The target is a bacterial thioesterase.

Target sequence: MFVSEVKVRGYHLDIYQHVNNARYLEFLEEARWSFFEQYPLVQTVHKSNYAFVLVNININYRRPAFVNEVIEIRTQVSRIGNRSCTIHQALVLKGTDTLVADADVTFCVLDQDQHVAVPIEGDIRELLTTMSSKDS

Starting minibinder sequence: MSERLRYFLAVAARYLGAEWYPDPTVAPTPTLPDNGEPPRVTVVLRDKDGEVLVTFNAKFPSEAAFRRFVN

Predicted structure:
């Protein structure tokens, strides 16, 4: 499990003084990139002229977040299928067990020359397996 | 359409890879069920042939939270 943080700033808020719900998607994306950067995942995918493509996001908004709160984002590989991989992300109010939001993000690997999804195998699958076994 | 929903769609369109799927069609579906299930919004990106490329599903903790998002 990879852990990162975001501090809620005034510019994250809507007129109701809560974090704008679309901002959570941005928080999730930044956390996934930070997680990926711990491994040669992007480089490995690029070697074959492949790319990651998001195909599904399921998000549950549980509690609003407010200015100056610190959100801990816990990111992990939760499923490695034949042609897709799911990353689970939990947004927790730092220092508590309070869940602000949680999400399942599913992506596939696209062959950019043929424009088709490819099986997750070989070096890519080994990296994702290492990322799922985590002690981060 | 509310500012929050418009911004959600703009972020969703970015994730849906406008770079990979030029000129995508985005169709939000706000749902307020009367059976006790959480209110939700589904956003679907389709290609020009109508094939689904990406889905986003958001569940809200209350009707009030949902209405603030869609209105």
């Amino acid at each position: 499990m990879f852990v990162s943080e975001v501090k809620v700033r005034g510019y994250h808020l809507d007129i109701y003084q809560h974090v704008n719900n679309a901002r959570y998607l941005e928080f999730l994306e930044e956390a996934r990139w930070s997680f990926f950067e711990q491994y040669p995942l992007v480089q490995t995918v690029h070697k074959s002229n492949y790319a990651f493509v998001l195909v599904n996001i399921n998000i549950n908004y549980r509690r609003p977040a407010f200015v100056n709160e610190v959100i801990e984002i816990r990111t992990q590989v939760s499923r490695i299928g034949n042609r897709s991989c799911t990353i689970h992300q939990a947004l927790v109010l730092k220092g508590t067990d309070t869940l602000v939001a949680d999400a399942d993000v599913t992506f596939c690997v696209l062959d950019q020359d043929q424009h088709v999804a490819v099986p997750i195998e070989g070096d890519i699958r080994e990296l994702l397996t290492t990322m799922s076994s985590k002690d981060s | 359409m509310s500012e929050r929903l418009r911004y959600f769609l703009a972020v969703a369109a970015r994730y849906l890879g406008a770079e990979w799927y030029p000129d995508p069609t985005v169709a939000p579906t706000p749902t307020l069920p009367d059976n006790g299930e959480p209110p939700r919004v589904t956003v679907v990106l389709r290609d020009k042939d109508g094939e689904v490329l990406v889905t986003f599903n958001a569940k809200f903790p209350s009707e009030a939270a949902f209405r603030r998002f869609v209105n």

All the structures and binding outcomes described here were predicted by computation, and none has been measured.

## Mutant 1: F8→L and R68→E

The first mutant combined F8→L in the binder's first helix with R68→E in its second, and predicted affinity decreased. Leucine still lay against target A22 and L25, while glutamate kept the contact with target Y16 and added a hydrogen bond to H18. Neighbouring contacts shifted too, with binder Y15 losing its hydrogen bond to the backbone of target L25. Neither replacement could be singled out as the cause, and the starting sequence remained the working design.

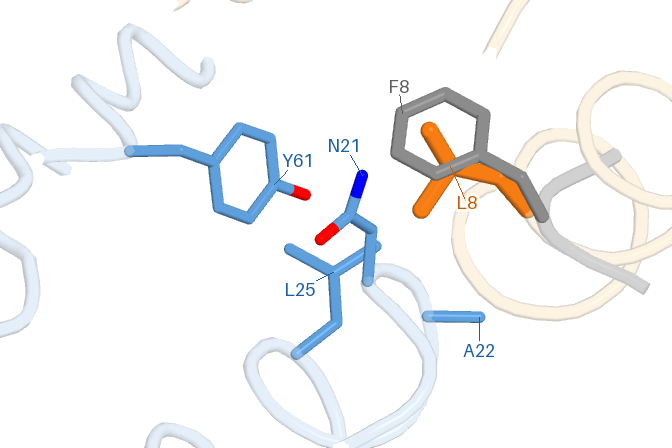
F8→L, with the old side chain in gray, the new one in orange, and target N21, A22, L25 and Y61 in blue. In every panel, a dashed line is a polar contact in that particular model; the text counts only contacts that most of the models share.

## Mutant 2: P61→A

In the loop after the binder's third strand, P61→A had a negative predicted effect. Proline had rested against target Y61 and R62, whereas the alanine mutant could not be placed reliably on the target. Proline's ring restricts the backbone, so losing it may have loosened the loop as well as removing contact surface.

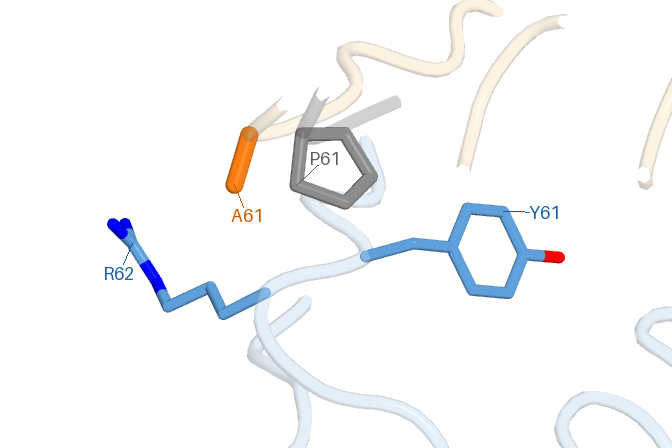
P61→A beside target Y61 and R62.

## Mutant 3: W20→L and F69→Y

Pairing W20→L in a binder loop with F69→Y in the second helix was expected to reduce affinity. The tryptophan had spanned target A51, L110 and Q112, and the phenylalanine had touched target N21. The mutant's binding position was uncertain, leaving no new contacts to compare. Leucine may have been too small to cover the tryptophan's patch, though the added hydroxyl at position 69 could also have mattered.

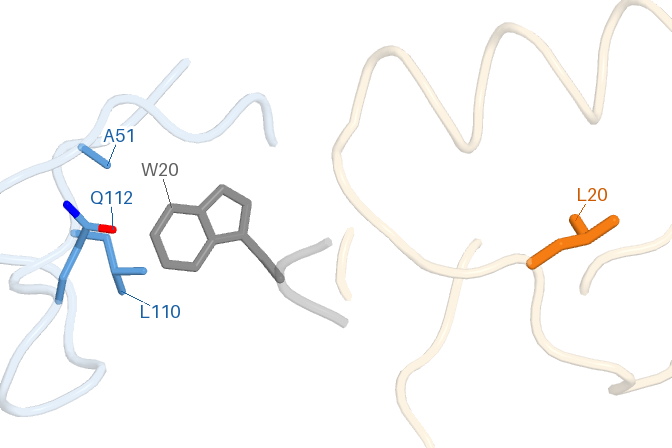
W20→L near target A51, L110 and Q112, with the mutant laid onto the earlier design's pose.

## Mutant 4: F60→V

Predicted affinity decreased sharply with F60→V, in the loop just beyond the binder's third strand. Phenylalanine had leaned on target Y61, and with valine no dependable binding arrangement emerged. A short, branched side chain probably could not reproduce the broad contact between two aromatic residues.

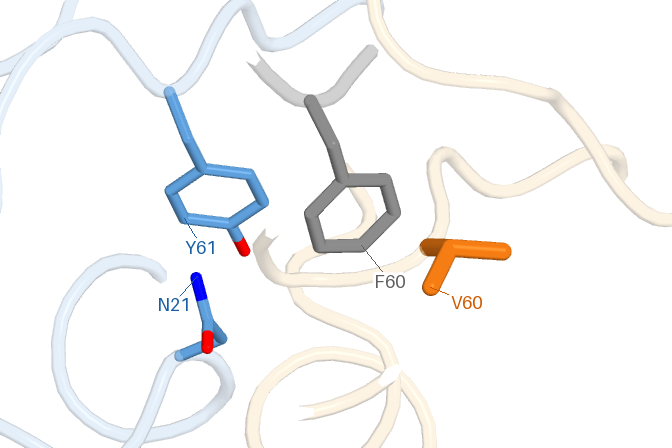
F60→V near target N21 and Y61, with the mutant superimposed on the earlier design's pose.

## Mutant 5: K59→P

The replacement K59→P, in the binder's third strand, had a strongly negative predicted effect. Lysine's backbone had formed hydrogen bonds with the backbones of target I59 and Y61, and the residue had also touched target N60. The proline mutant had no reliably modelled position. Proline lacks a backbone NH and fits poorly in a paired strand, so it probably disrupted the pairing between the two proteins.

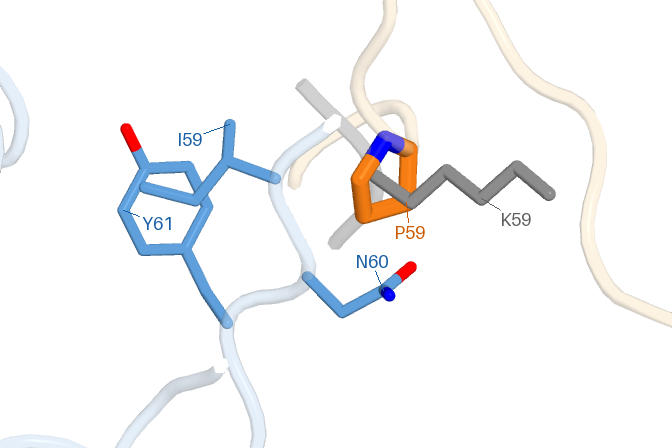
K59→P opposite target I59, N60 and Y61.

## Mutant 6: K59→T

With K59→T at the same binder position, the modelled interface improved greatly. Threonine preserved the backbone hydrogen bonds to target I59 and Y61, and it formed a hydrogen bond with target N60, which lysine had only rested against. Threonine also branches close to the backbone, a shape that favors strands. It plausibly helped both by supporting the pairing and by giving the asparagine a polar partner. This mutant became the working design.

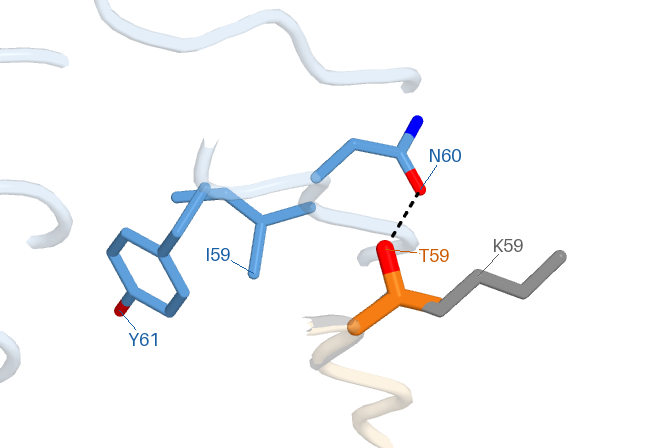
K59→T opposite target I59, N60 and Y61.

## Mutant 7: F56→Y

Earlier in the binder's third strand, F56→Y was expected to reduce affinity substantially. Phenylalanine had sat against target L54 and I57. Tyrosine contacted target L25, I57 and I59 and hydrogen-bonded to Y61, while binder W20 lost touch with target L110. The new hydrogen bond may not have repaid the cost of fitting a longer, more polar side chain among hydrophobic residues.

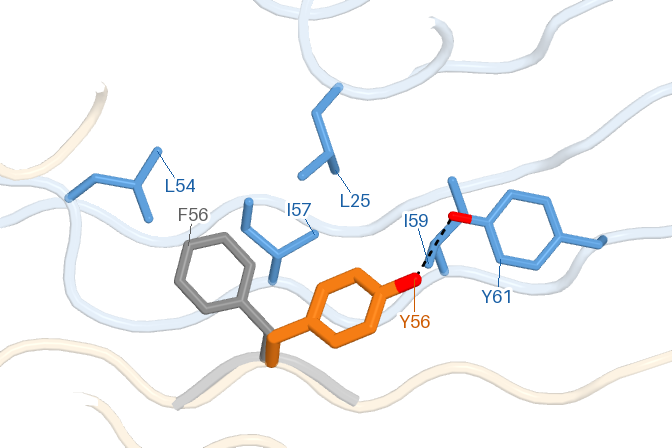
F56→Y among target L25, L54, I57, I59 and Y61.

## Mutant 8: R14→K

Predicted affinity decreased after R14→K in the binder's first helix. In the working design, arginine formed a salt bridge with target E26. Lysine bridged to target E29 instead, and the contact between binder W20 and target L110 disappeared. Since the positive charge survived, the difference may lie in arginine's longer reach and its broader set of hydrogen bond donors.

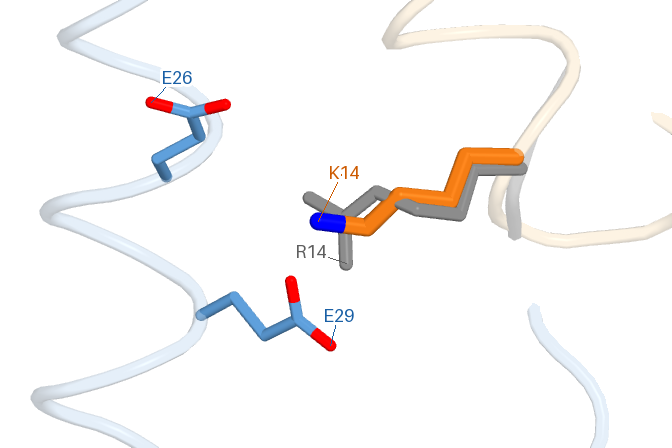
R14→K near target E26 and E29.

## Mutant 9: F56→W and R68→L

When F56→W in the binder's third strand was combined with R68→L in its second helix, the modelled interface deteriorated badly. Tryptophan kept target I57 but exchanged L54 for L25, and binder W20 again parted from target L110. Leucine touched target Y16, as arginine had. Excess bulk at position 56 would fit the tyrosine result, although the two replacements were not tested separately.

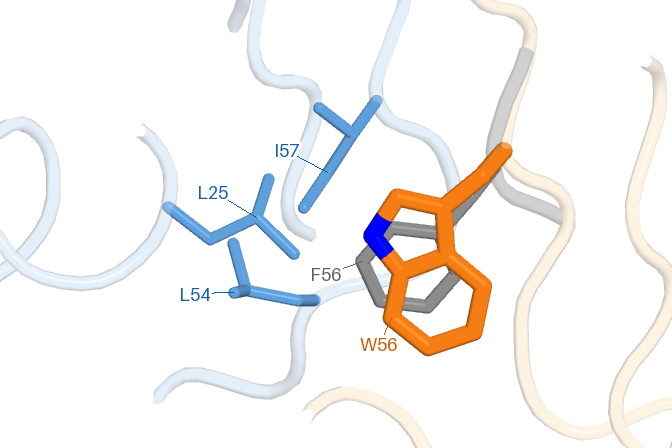
F56→W beside target L25, L54 and I57.

## Mutant 10: F60→Y

Adding a hydroxyl to the binder loop through F60→Y had a large negative predicted effect. The ring stayed against target Y61, and a hydrogen bond formed to target N21. Elsewhere some hydrophobic contacts appeared, but binder R14 lost its salt bridge to target E26 and binder W20 lost target Q112. With both valine and tyrosine faring poorly, this site seemed to suit phenylalanine's particular size and nonpolar tip.

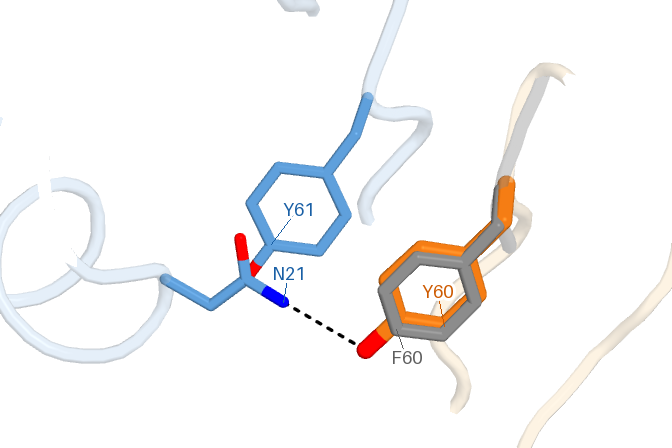
F60→Y beside target N21 and Y61.

## Mutant 11: R4→V

Near the start of the binder's first helix, R4→V decreased predicted affinity steeply. Arginine had lain against target Y16, but valine found no lasting partner. Farther along the helix, binder V11, R14 and Y15 lost their respective interactions with target L25, E26 and L54. Valine offers neither reach nor a polar group, which may have left this end of the helix poorly anchored.

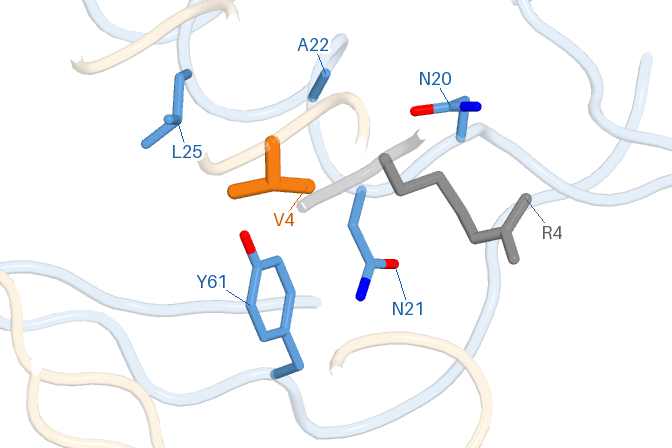
R4→V with target N20, N21, A22, L25 and Y61, showing the old binder laid onto the new pose.

## Mutant 12: R4→Y and L53→F

The predicted effect of R4→Y in the binder's first helix, together with L53→F in its third strand, was negative. Tyrosine traded the contact with target Y16 for contact and a hydrogen bond with D14. Position 53 only grazed target L54 and V55 with either side chain. Binder R14 lost its salt bridge to target E26 and binder Y15 lost target L54, which may have outweighed the new bond, though the responsible replacement was unclear.

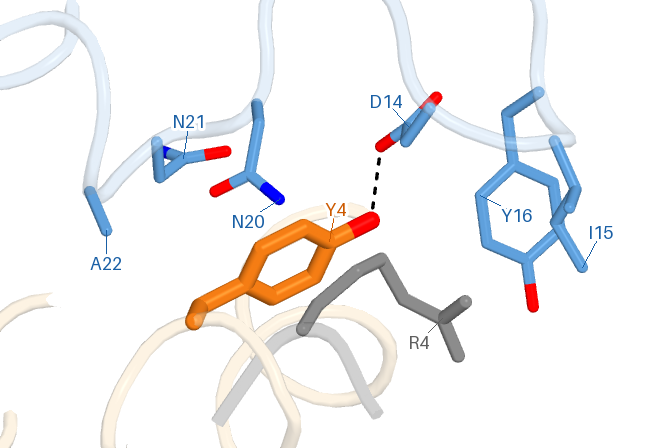
R4→Y among target D14, I15, Y16, N20, N21 and A22.

## Mutant 13: P61→V

The modelled interface deteriorated markedly with P61→V in the binder loop. Valine stayed against target R62 and formed a backbone hydrogen bond with target Y61, but gave up proline's snug contact with that tyrosine. More distant contacts rearranged, with some gains along the first helix and binder W20 losing target L110 and Q112. As with alanine, the result suggested that proline's rigid shape helped seat the binder.

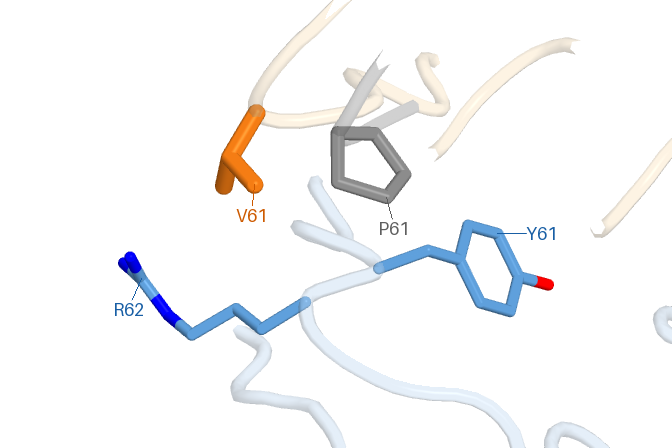
P61→V beside target Y61 and R62.

## Mutant 14: V11→E and T59→M

Combining V11→E in the binder's first helix with T59→M in its third strand was expected to reduce affinity greatly. Valine had nestled against target A22, L25 and E26, whereas glutamate only skimmed N20 and A22, and the binder shifted on the target. Methionine retained the backbone pairing and touched target N58 and N60, but lost threonine's hydrogen bond to N60. That loss could have contributed, as could placing a negative charge near the target's hydrophobic L25 and acidic E26.

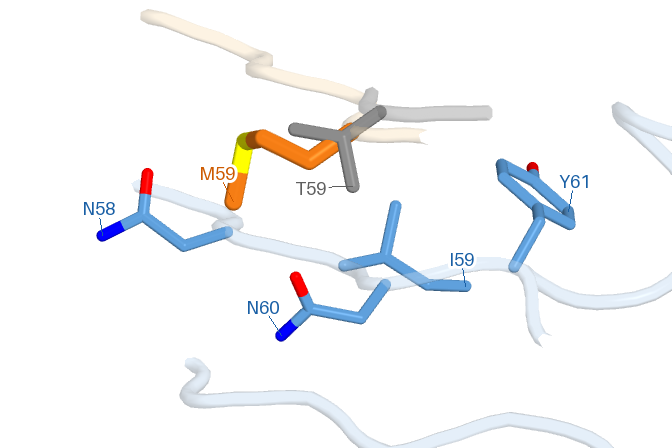
T59→M opposite target N58, I59, N60 and Y61.

## Mutant 15: F8→I and F69→Y

Two replacements in the binder's helices, F8→I and F69→Y, together brought a large decrease in predicted affinity. F8 had covered target A22 and L25, while isoleucine merely brushed N21, and binder V11 also lost target L25. Tyrosine at position 69 kept the existing contact with target N21. Poorer coverage of L25 was a plausible cause, but an effect of the tyrosine could not be excluded.

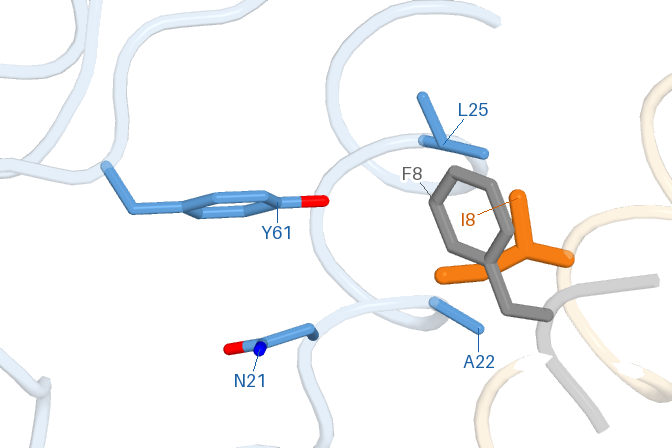
F8→I near target N21, A22, L25 and Y61.

## Mutant 16: Y15→L and V54→G

With Y15→L in the binder's first helix and V54→G in its third strand, predicted affinity increased sharply. Leucine gave up tyrosine's hydrogen bond to the backbone of target L25, but stayed against L25 and E29 and also reached I57. Glycine retained only a faint contact with target V55, where valine had met both L54 and V55.

Around them, binder Y7 gained contact with target E26, binder L16 met target V55, and binder T55 hydrogen-bonded to target N56. Binder R14 lost its salt bridge to target E26, and binder N57 lay less closely against target N58. The smaller side chains may have let helix and strand settle better onto the target, though neither could be credited alone. Both replacements joined T59 in the working design.

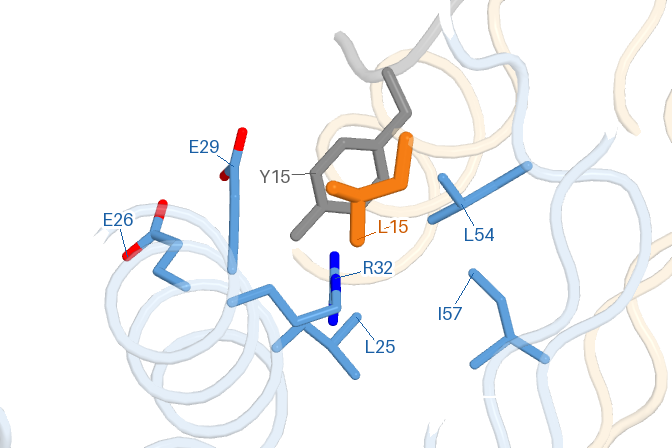
Y15→L among target L25, E26, E29, R32, L54 and I57.

## Mutant 17: F56→V

In the binder's third strand, F56→V was expected to enhance affinity. Phenylalanine had by now been touching target L25, I57 and I59, and valine kept only I57. Binder L16 gained target L54, while binder Y7 lost its close fit against target E26. These contacts alone did not explain the gain. Given the tyrosine and tryptophan mutants, a compact side chain that favors strands may have fitted more comfortably here. The replacement was carried into the working design.

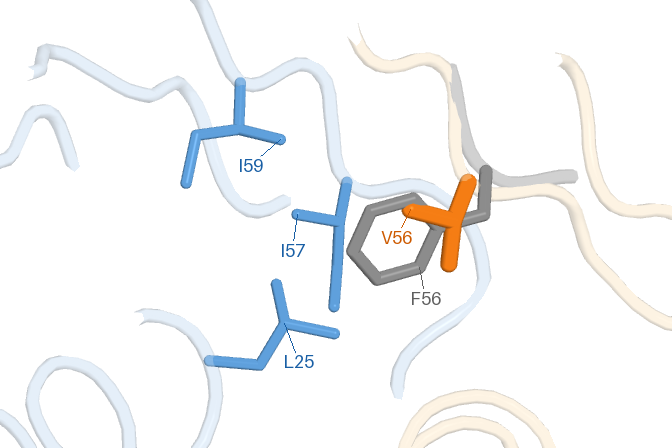
F56→V beside target L25, I57 and I59.

## Mutant 18: V11→I

Predicted affinity was essentially unchanged by V11→I in the binder's first helix. Isoleucine met target L25 and E26 just as valine had, suggesting room for an extra carbon but little to gain from it. The working design kept valine.

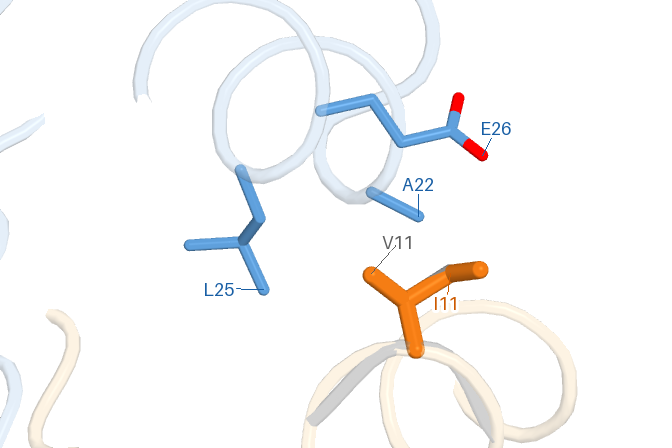
V11→I near target A22, L25 and E26.

## Mutant 19: R4→N and P38→R

Together, R4→N in the binder's first helix and P38→R in a loop had a roughly neutral predicted effect. R4 had stretched across target D14, I15 and Y16, whereas asparagine sat against D14 and hydrogen-bonded to D14 and N20. P38 had made no consistent contact, and the arginine replacing it hydrogen-bonded to the backbone of target Y61 while approaching the similarly charged R62. Gains and costs may have cancelled, and neither replacement was kept.

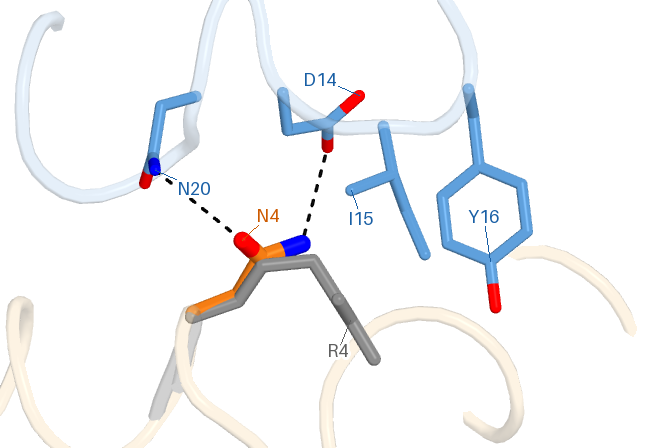
R4→N near target D14, I15, Y16 and N20.

## What this target wants from a binder

The best design overall carried Y15→L, V54→G, F56→V and K59→T. Its interface was modelled with confidence, and its predicted affinity was far above that of the starting sequence.

Final sequence: MSERLRYFLAVAARLLGAEWYPDPTVAPTPTLPDNGEPPRVTVVLRDKDGEVLGTVNATFPSEAAFRRFVN

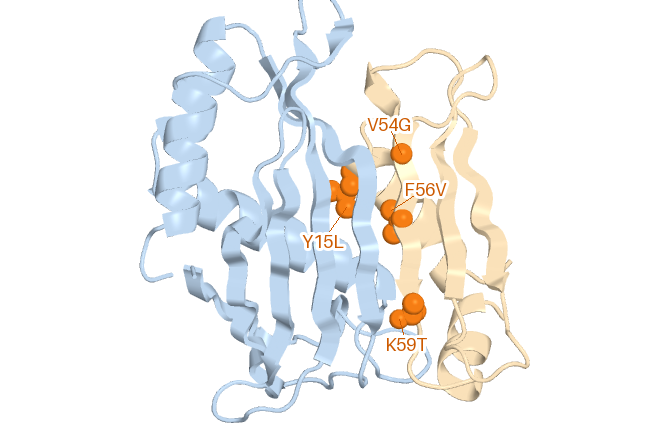
The whole final complex, with the target in pale blue, the binder in pale orange, and side chains that differ from the start as orange spheres.

The predictions favored a binder strand whose positions 55, 57 and 59 paired with the target backbone from V55 to Y61. Short polar side chains suited these positions, with binder T55, N57 and T59 hydrogen-bonding to target N56, N58 and N60. Between them, compact V56 suited target I57. Binder A58, F60 and P61 gathered around target Y61, where the phenylalanine and proline outperformed each alternative tried.

Along the first helix, the models favored hydrophobic side chains at binder F8, V11, L15 and L16 to cover target A22, L25, L54, V55 and I57, although L15 was only assessed together with G54. Polar partners bordered this patch, with binder Y7 hydrogen-bonding to target R23 and E26, and binder R14 forming a salt bridge with target E29. At the edges, the long side chains of binder R4 and R68 reached target Y16, binder F69 met target N21, and the broad ring of binder W20 spanned target A51, L110 and Q112.

The predictions argued against proline at binder position 59, valine at 4, lysine at 14 and larger aromatic side chains at 56, and less certainly against a negative charge at 11 or a smaller side chain at 8 or 20. They also cautioned against adding hydrogen bonds without regard to fit, since tyrosine at either 56 or 60 gained one while predicted affinity fell sharply.